# Mutating an antibody Fv against a DUF1952 domain

The target is a DUF1952 domain-containing protein from Chloroflexota.

Target sequence: MFERIVRGIPLWLFREYIEQIGAEGKDDGWLHGEGWRARLTQIEDFEIGSLRVGQVRLEFEGEADSVAGAMAALEPKLMRGGG

Starting Fv, numbered sequentially along each chain: VH: QVQLLESGGKLVKPGGSLRLSCAASGFTISTARMIWIRQAPGKGLEWISYISPGGGRKIYADSLMGRFTISRDNAKNSLYLQMNSLRTEDTAVYYCARLEFIIHELFNIWYGSIHWGQGTLVTVSS VL: DIVMTQSPLSLPVTPGEPASISCRSSQSYLDESGSNFVEWYLQKPGQSPQLLIYLVFFRASGVPDRFSGSGSGTDFTLKISRVEAEDAGVYYCMQALQPPFTFGGGTKVEIK

Predicted structure:
């Protein structure tokens, strides 16, 4: 299982990014891809002066190669924004 | 340059149907977040519909009461709004728009940027 | 849907004087993403809306520094320090926290 925290992204947009790399939502609270699943959790805000910045915890579970592939597919969206 | 050109707005009678088109250039519509926004004469802006990249997620304003359908045709790089059971309160200028998210380079925070079309007038009147 | 309630509806202003426009959301941003996804737009007669302020505080490119935004939680404000003739038009706030994104009802700024 891999975990990372991403700042400044709306939860709904992050979910769409995960869907764009091949996931579907299920009623278990996870987004499911082939050989992997991801969970997004809104956590306590980060503050920079008067600016409040939302934080989302991303969890990946699954087969190691499948998770690595999903993480690599996701990385460009997190580095450049997703359009 | 991103450009959006709406068409199909005209006078229709209450209860009628109308399909609006939006031709996109400067980007590939299938990878974009696309929206329709309307503005009744002398009134404010109303976000009415959204379609996600790939088309898997569509959202409609509650005020539409299920009467409108957003769609896209990737081969024509075009967005559509099918409007059924039209009412006089649907009279408005309808804007096609692209929603793009950009990361603020100093604070690493996503923010939305809307690229507006020209608008097309729909008049619903007896 | 998040409702954005804007006041005043109409704001006549003498050239050179300040203007202040308020926007209140039906839902606190502190309870959701915690990010301040509020934008301000100006629509001049016959034009599409143009972005003035994003993320509550930041001016869009080319927007004069007489425009400023502030606020948090449910309450947000746009200020124009010295109104000029070209500032006439209708101002809208918009929440960009989650779809459907929603606009305030608009404030018509008229130069007297």
């Amino acid at each position: 299982m891999f975990e990372r925290i991403v700042r400044g992204i709306p939860l709904w947009l992050f979910r769409e990014y995960i869907e764009q790399i091949g996931a579907e939502g299920k009623d278990d609270g996870w987004l499911h891809g082939e050989g992997w699943r991801a969970r997004l959790t809104q956590i306590e805000d980060f503050e920079i002066g008067s600016l409040r910045v939302g934080q989302v915890r991303l969890e990946f579970e699954g087969e190691a190669d499948s998770v690595a592939g999903a993480m690599a597919a996701l990385e460009p969206k997190l580095m450049r924004g997703g359009g | 340059q991103v450009q959006l050109l709406e068409s199909g707005g005209k006078l229709v009678k209450p209860g009628g149907s109308l399909r609006l088109s939006c031709a996109a250039s400067g980007f590939t519509i299938s990878t974009a977040r696309m929206i329709w926004i309307r503005q009744a004469p002398g009134k404010g802006l109303e976000w009415i519909s959204y379609i996600s990249p790939g088309g898997g997620r569509k959202i409609y304003a509650d005020s539409l009461m299920g009467r409108f359908t957003i769609s896209r045709d990737n081969a024509k790089n075009s967005l559509y709004l099918q409007m059924n059971s039209l009412r006089t309160e649907d009279t408005a200028v309808y804007y096609c728009a692209r929603l793009e998210f950009i990361i603020h380079e100093l604070f690493n925070i996503w923010y939305g940027s809307i690229h507006w079309g020209q608008g097309t007038l729909v008049t619903v009147s007896s | 849907d998040i409702v954005m309630t804007q006041s005043p509806l109409s704001l006549p202003v003498t050239p050179g004087e300040p203007a202040s426009i308020s926007c209140r959301s039906s839902q606190s941003y502190l309870d959701e993403s915690g990010s301040n996804f509020v934008e301000w737009y100006l629509q001049k007669p016959g034009q599409s809306p143009q972005l003035l302020i994003y993320l509550v505080f930041f001016r869009a490119s080319g927007v004069p520094d007489r425009f400023s935004g502030s606020g948090s939680g449910t309450d947000f404000t746009l200020k124009i320090s010295r109104v000029e003739a070209e500032d006439a038009g209708v101002y809208y706030c918009m929440q960009a926290l989650q779809p459907p994104f929603t606009f305030g009802g608009g404030t018509k700024v008229e130069i007297k």

Nothing here is measured in a lab: all structures and outcomes are computed predictions.

## Design 1: VH R33E / VL L30N

Q: What do VH R33E and VL L30N, in CDR-H1 and CDR-L1, do together?

A: Predicted affinity is much lower, with no reliable binding pose. In the starting design, VH R33 forms a salt bridge with target E16, packs against L13 and hydrogen-bonds to Q20 and the G82 backbone. VL L30 rests on target R52. Glutamate facing E16 would plausibly repel it, though either mutation could contribute.

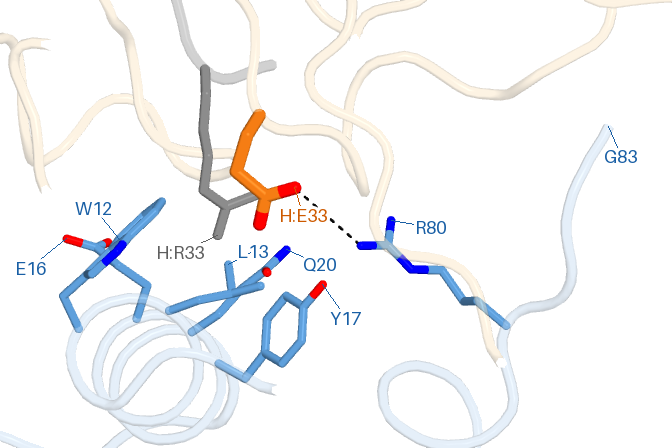
VH R33E near target L13, E16 and Q20, with the old side chain gray, the new one orange and target residues blue. The close-ups each come from a single predicted structure, whose polar contacts are dashed; the text goes by what most predictions agree on, which may be fewer bonds.

## Design 2: VH Y50R / VL F57K

Q: How does the starting design respond to VH Y50R/VL F57K, in CDR-H2 and CDR-L2?

A: Predicted affinity falls far lower, and the complex cannot be placed confidently. VH Y50 normally packs against and hydrogen-bonds to target E16, while VL F57 covers target L51. Arginine might complement E16, but flexible, charged chains probably substitute poorly for these rings.

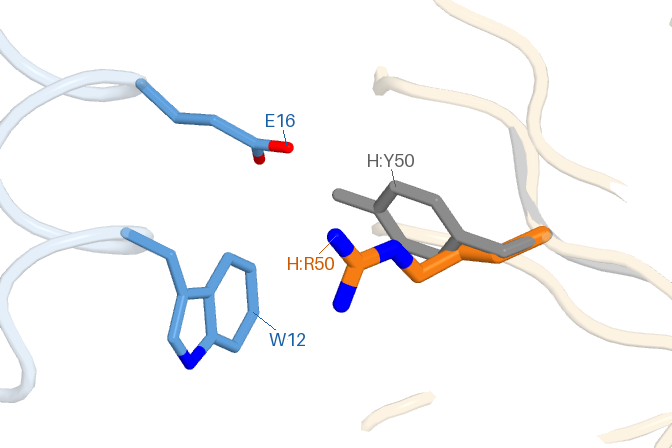
VH Y50R, overlaid on the earlier pose, near target W12 and E16.

## Design 3: VH R33H / VL S33Q

Q: What follows from VH R33H with VL S33Q in CDR-L1?

A: Much lower predicted affinity, without a dependable pose. Histidine is shorter than arginine and mostly neutral, so it probably cannot maintain the salt bridge to target E16. VL S33 hydrogen-bonds to target Q42 through its backbone, a bond glutamine could in principle keep.

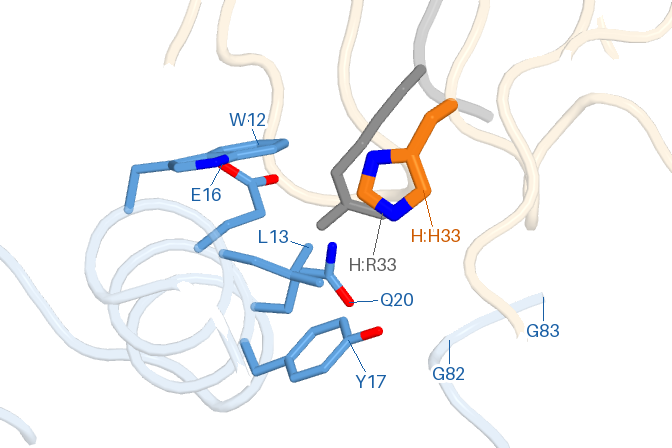
VH R33H near target L13, E16 and Q20.

## Design 4: VH R33H / VL F57M

Q: And if VH R33H is paired with VL F57M?

A: Predicted affinity is again far lower, and the pose is uncertain. Methionine preserves the hydrophobic character that suits target L51. Suspicion therefore falls on the shared VH R33H, although it is never tested alone.

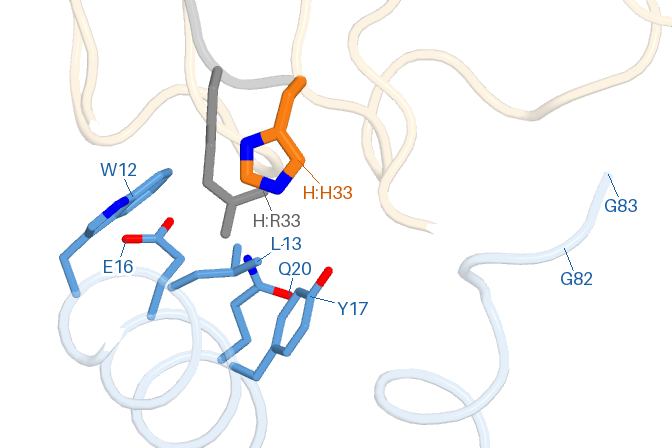
VH R33H among target W12, L13, E16 and Q20.

## Design 5: VH R33Y / VL S35A

Q: How does VH R33Y fare alongside VL S35A in CDR-L1?

A: Its predicted affinity is much lower, with no trustworthy pose. Tyrosine offers target E16 no positive charge, and alanine cannot make the hydrogen bond from VL S35 to the target G54 backbone. Every replacement of VH R33 accompanies a large drop, suggesting that arginine matters. The starting sequence remains the working design.

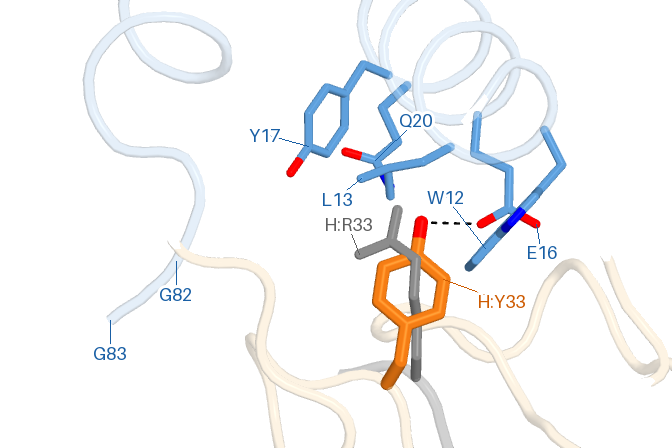
VH R33Y near target L13, E16 and Q20.

## Design 6: VH W110Q

Q: What happens with VH W110Q alone, in CDR-H3?

A: Predicted affinity is higher, and this becomes the working design. Tryptophan packs against target V6, G8, I9, L13, Y17 and L78. Glutamine retains only the I9 and Y17 packing, but keeps the hydrogen bonds to Y17 and the G8 backbone and adds one to the K77 backbone. Nearby, VH I103 loses touch with target G81. Satisfying polar groups here seems to count for more than bulk.

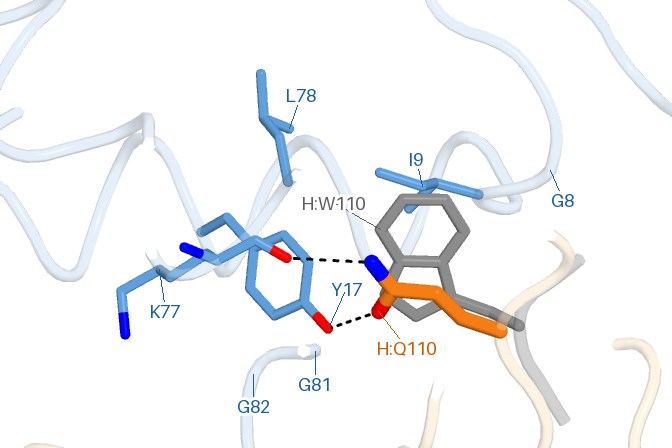
VH W110Q among target G8, I9, Y17 and K77.

## Design 7: VH L99Q / VL Y29Q

Q: What about VH L99Q/VL Y29Q, in CDR-H3 and CDR-L1?

A: Predicted affinity is far lower than the working design's, and no convincing pose emerges. VH L99 only grazes target G83, and VL Y29 has no consistent target contact, so contacts do not explain this. Either residue may support its loop's shape.

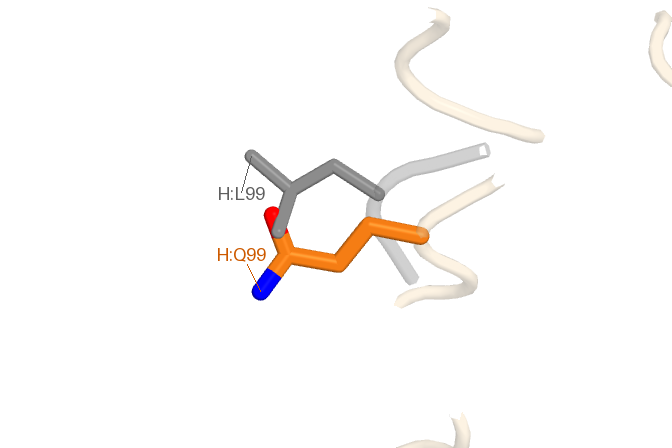
VH L99Q, overlaid on the earlier pose, with no target residue close enough to draw.

## Design 8: VH F101I/I103K

Q: How does the CDR-H3 pair VH F101I/I103K compare with the working design?

A: It has higher predicted affinity, and both mutations carry forward. Isoleucine preserves phenylalanine's packing on target W12 and L13 and adds a backbone hydrogen bond with G83. VH I103 merely packs on target R80; lysine also packs on M79 and hydrogen-bonds to the L78 and M79 backbones. VH R33 gains contact with target W12, while VH E100 leaves G83. Lysine plausibly suits the exposed carbonyls at this helix end, but the credit cannot be divided.

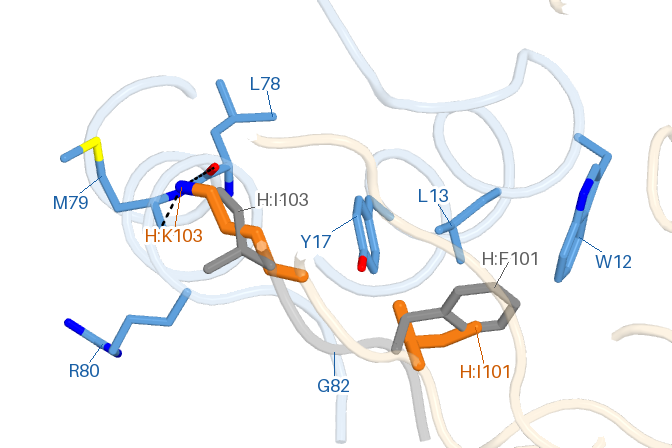
VH F101I/I103K near target W12, L13, L78, M79 and R80.

## Design 9: VH I109V / VL F37W

Q: What comes of VH I109V in CDR-H3 with VL F37W in CDR-L1?

A: Predicted affinity is lower, so neither is kept. VH I109 spans target L51 and V53 on a strand; the shorter valine touches V53 and G8 but misses L51. At VL 37, either ring packs on target P10. The lost L51 contact is a possible cause.

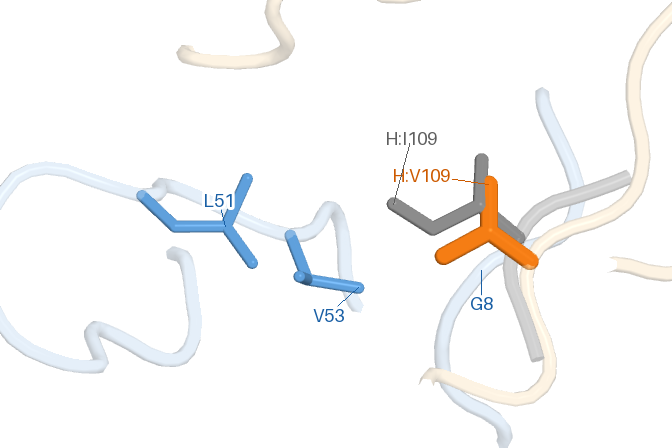
VH I109V beside target G8, L51 and V53.

## Design 10: VH G54L / VL S35G

Q: What is the effect of VH G54L in CDR-H2 with VL S35G?

A: Predicted affinity rises, and the pair joins the working design. Neither residue at VH 54 touches the target consistently. VL S35 by now only brushes target R52, whereas glycine makes a backbone hydrogen bond to D45. New packing also appears: VH L99 on target W12, VL N36 on R52 and VL F57 on S50. Glycine may let CDR-L1 settle closer, though an indirect effect of leucine remains possible.

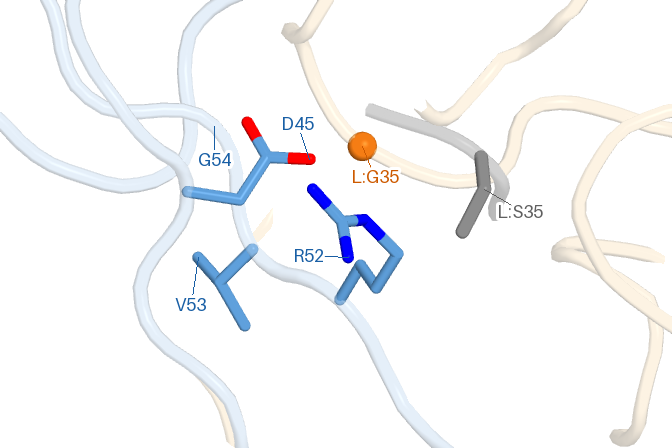
VL S35G near target D45, R52 and G54, with the old binder overlaid on the new pose.

## Design 11: VL F37W/P99L

Q: Where does VL F37W lead when joined by VL P99L in CDR-L3?

A: To lower predicted affinity, leaving the working design unchanged. Tryptophan adds target G8 to the P10 contact, and leucine packs on target W12 as proline does. However, VH I109 trades target L51 for G8, and VL N36 loses its hydrogen bond to the R52 backbone. The extra bulk may displace these neighbors.

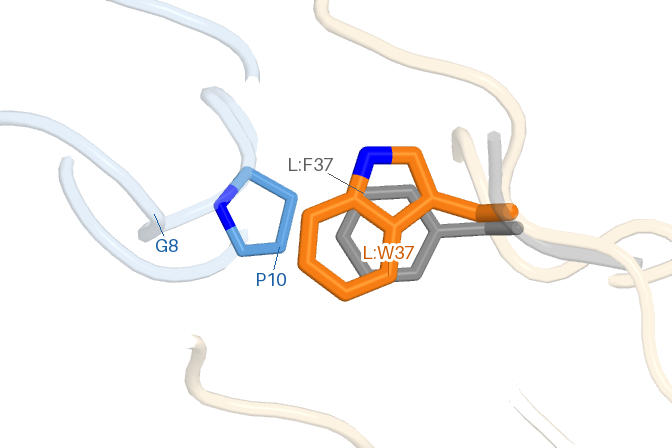
VL F37W beside target G8 and P10.

## Design 12: VH I109V / VL A96T

Q: How does VH I109V do with VL A96T in CDR-L3?

A: Predicted affinity comes out lower, and both are dropped. Valine again exchanges target L51 for G8. Alanine and threonine alike scarcely reach target W12, although VH I101 gains packing there. Designs 9, 11 and 12 all lose the contact between VH 109 and target L51, suggesting that it matters.

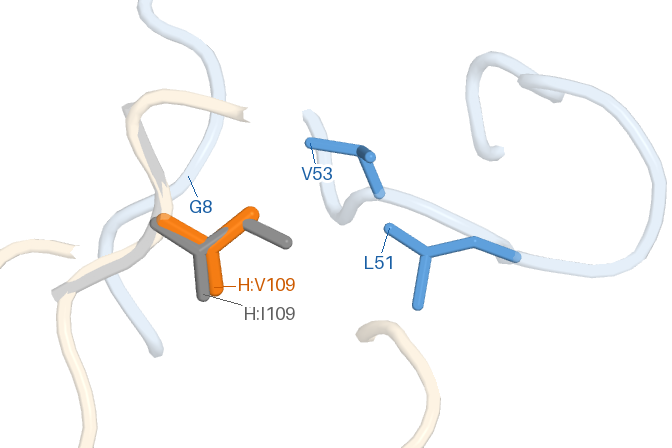
VH I109V near target G8, L51 and V53.

## Design 13: VH N108G / VL G34S

Q: What does VH N108G in CDR-H3 do with VL G34S in CDR-L1?

A: The pair lowers predicted affinity and is set aside. VH N108 only skims target R7 and G8, and glycine just G8. VL G34 makes a backbone hydrogen bond to target D45 that serine loses. New contacts from VL L97 and Q98 to target W12 apparently do not compensate.

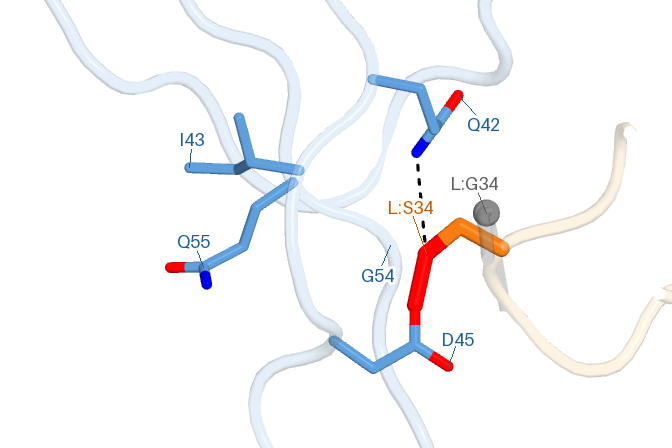
VL G34S near target Q42, D45 and G54.

## Design 14: VH L106D / VL G34S

Q: And VL G34S with VH L106D in CDR-H3?

A: Predicted affinity is lower than the working design's. Neither residue at VH 106 has a lasting target contact. This time serine keeps the bond to target D45, and VL S33 gains one to Q42, so contacts leave the decline unexplained. Both G34S designs could reflect a loop that prefers glycine's flexibility.

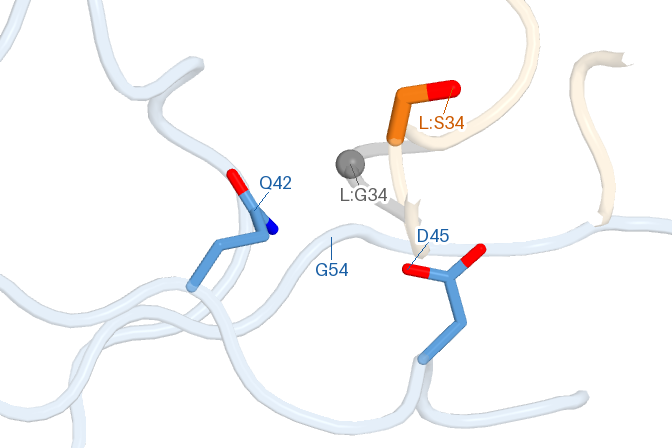
VL G34S beside target Q42, D45 and G54.

## Design 15: VL G35E

Q: What does VL G35E do by itself?

A: It gives lower predicted affinity, so glycine stays. The backbone hydrogen bond to target D45 gives way to one from glutamate to the target G54 backbone. A side chain probably hinders the close approach to D45, and a negative one may also repel it.

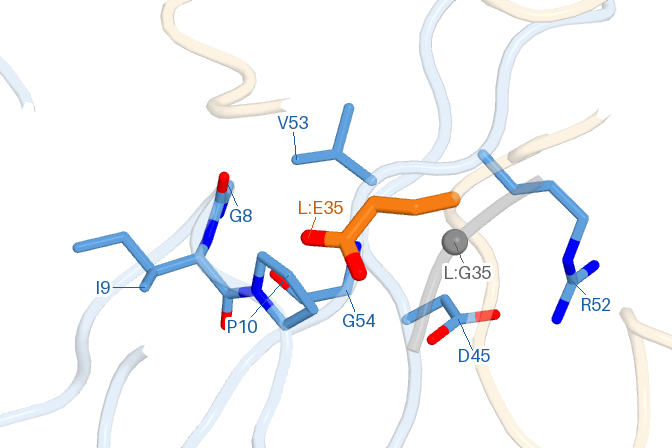
VL G35E near target D45, R52 and G54.

## Design 16: VL S33N

Q: How does VL S33N alone compare?

A: Predicted affinity is about the same, and serine is retained. Serine makes only glancing contact with target Q42 and D45. Asparagine packs on target I43, E44 and D45 and hydrogen-bonds to the D45 backbone, yet the added contacts bring no clear predicted benefit.

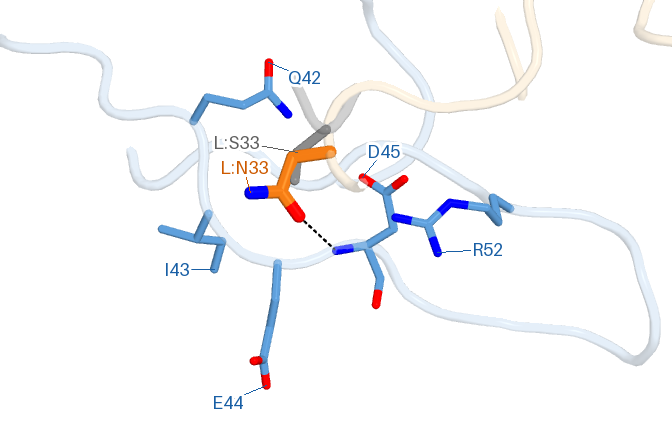
VL S33N near target Q42, I43, E44 and D45.

## VH G54L/F101I/I103K/W110Q with VL S35G

Design 10 is the best overall, with a confidently modelled interface and much higher predicted affinity than the start.

Final sequence: VH: QVQLLESGGKLVKPGGSLRLSCAASGFTISTARMIWIRQAPGKGLEWISYISPLGGRKIYADSLMGRFTISRDNAKNSLYLQMNSLRTEDTAVYYCARLEIIKHELFNIQYGSIHWGQGTLVTVSS VL: DIVMTQSPLSLPVTPGEPASISCRSSQSYLDESGGNFVEWYLQKPGQSPQLLIYLVFFRASGVPDRFSGSGSGTDFTLKISRVEAEDAGVYYCMQALQPPFTFGGGTKVEIK

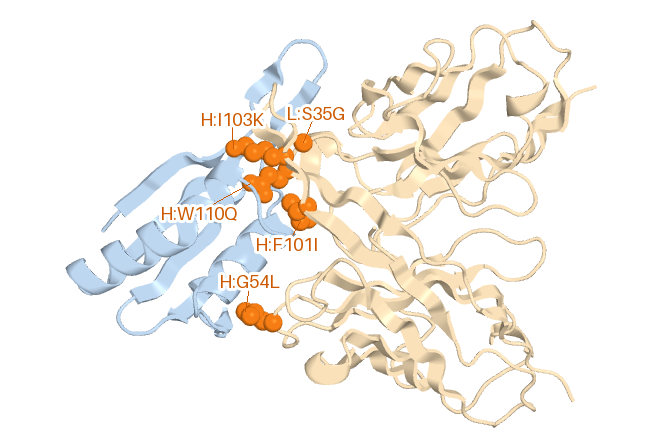
The final complex, with the target pale blue, the binder pale orange and mutated side chains as orange spheres.

## What this target wants from a binder

On the helix bearing target W12, L13 and E16, the predictions favor positive charge and hydrogen bonding around E16, supplied by VH R33, Y50 and R57. Nonpolar side chains cover W12 (VH L99, VL P99 and F101) and L13 (VH I101).

Around target L51 and V53, they favor hydrophobic packing from VH F107 and I109 and VL F57 and F58, with VL F37 on nearby P10. The backbone at target K77 to M79 appears to suit polar donors: glutamine at VH 110 and, with less certainty, lysine at VH 103. Beside target D45, glycines at VL 34 and 35 allow backbone hydrogen bonds.

The predictions argue against glutamate at VL 35. On evidence from paired mutations only, they also discourage replacing VH R33, shortening VH I109, enlarging VL F37 or G34, putting charges at VH 50 and VL 57, and putting glutamines at VH 99 and VL 29. More contacts alone do not guarantee higher predicted affinity.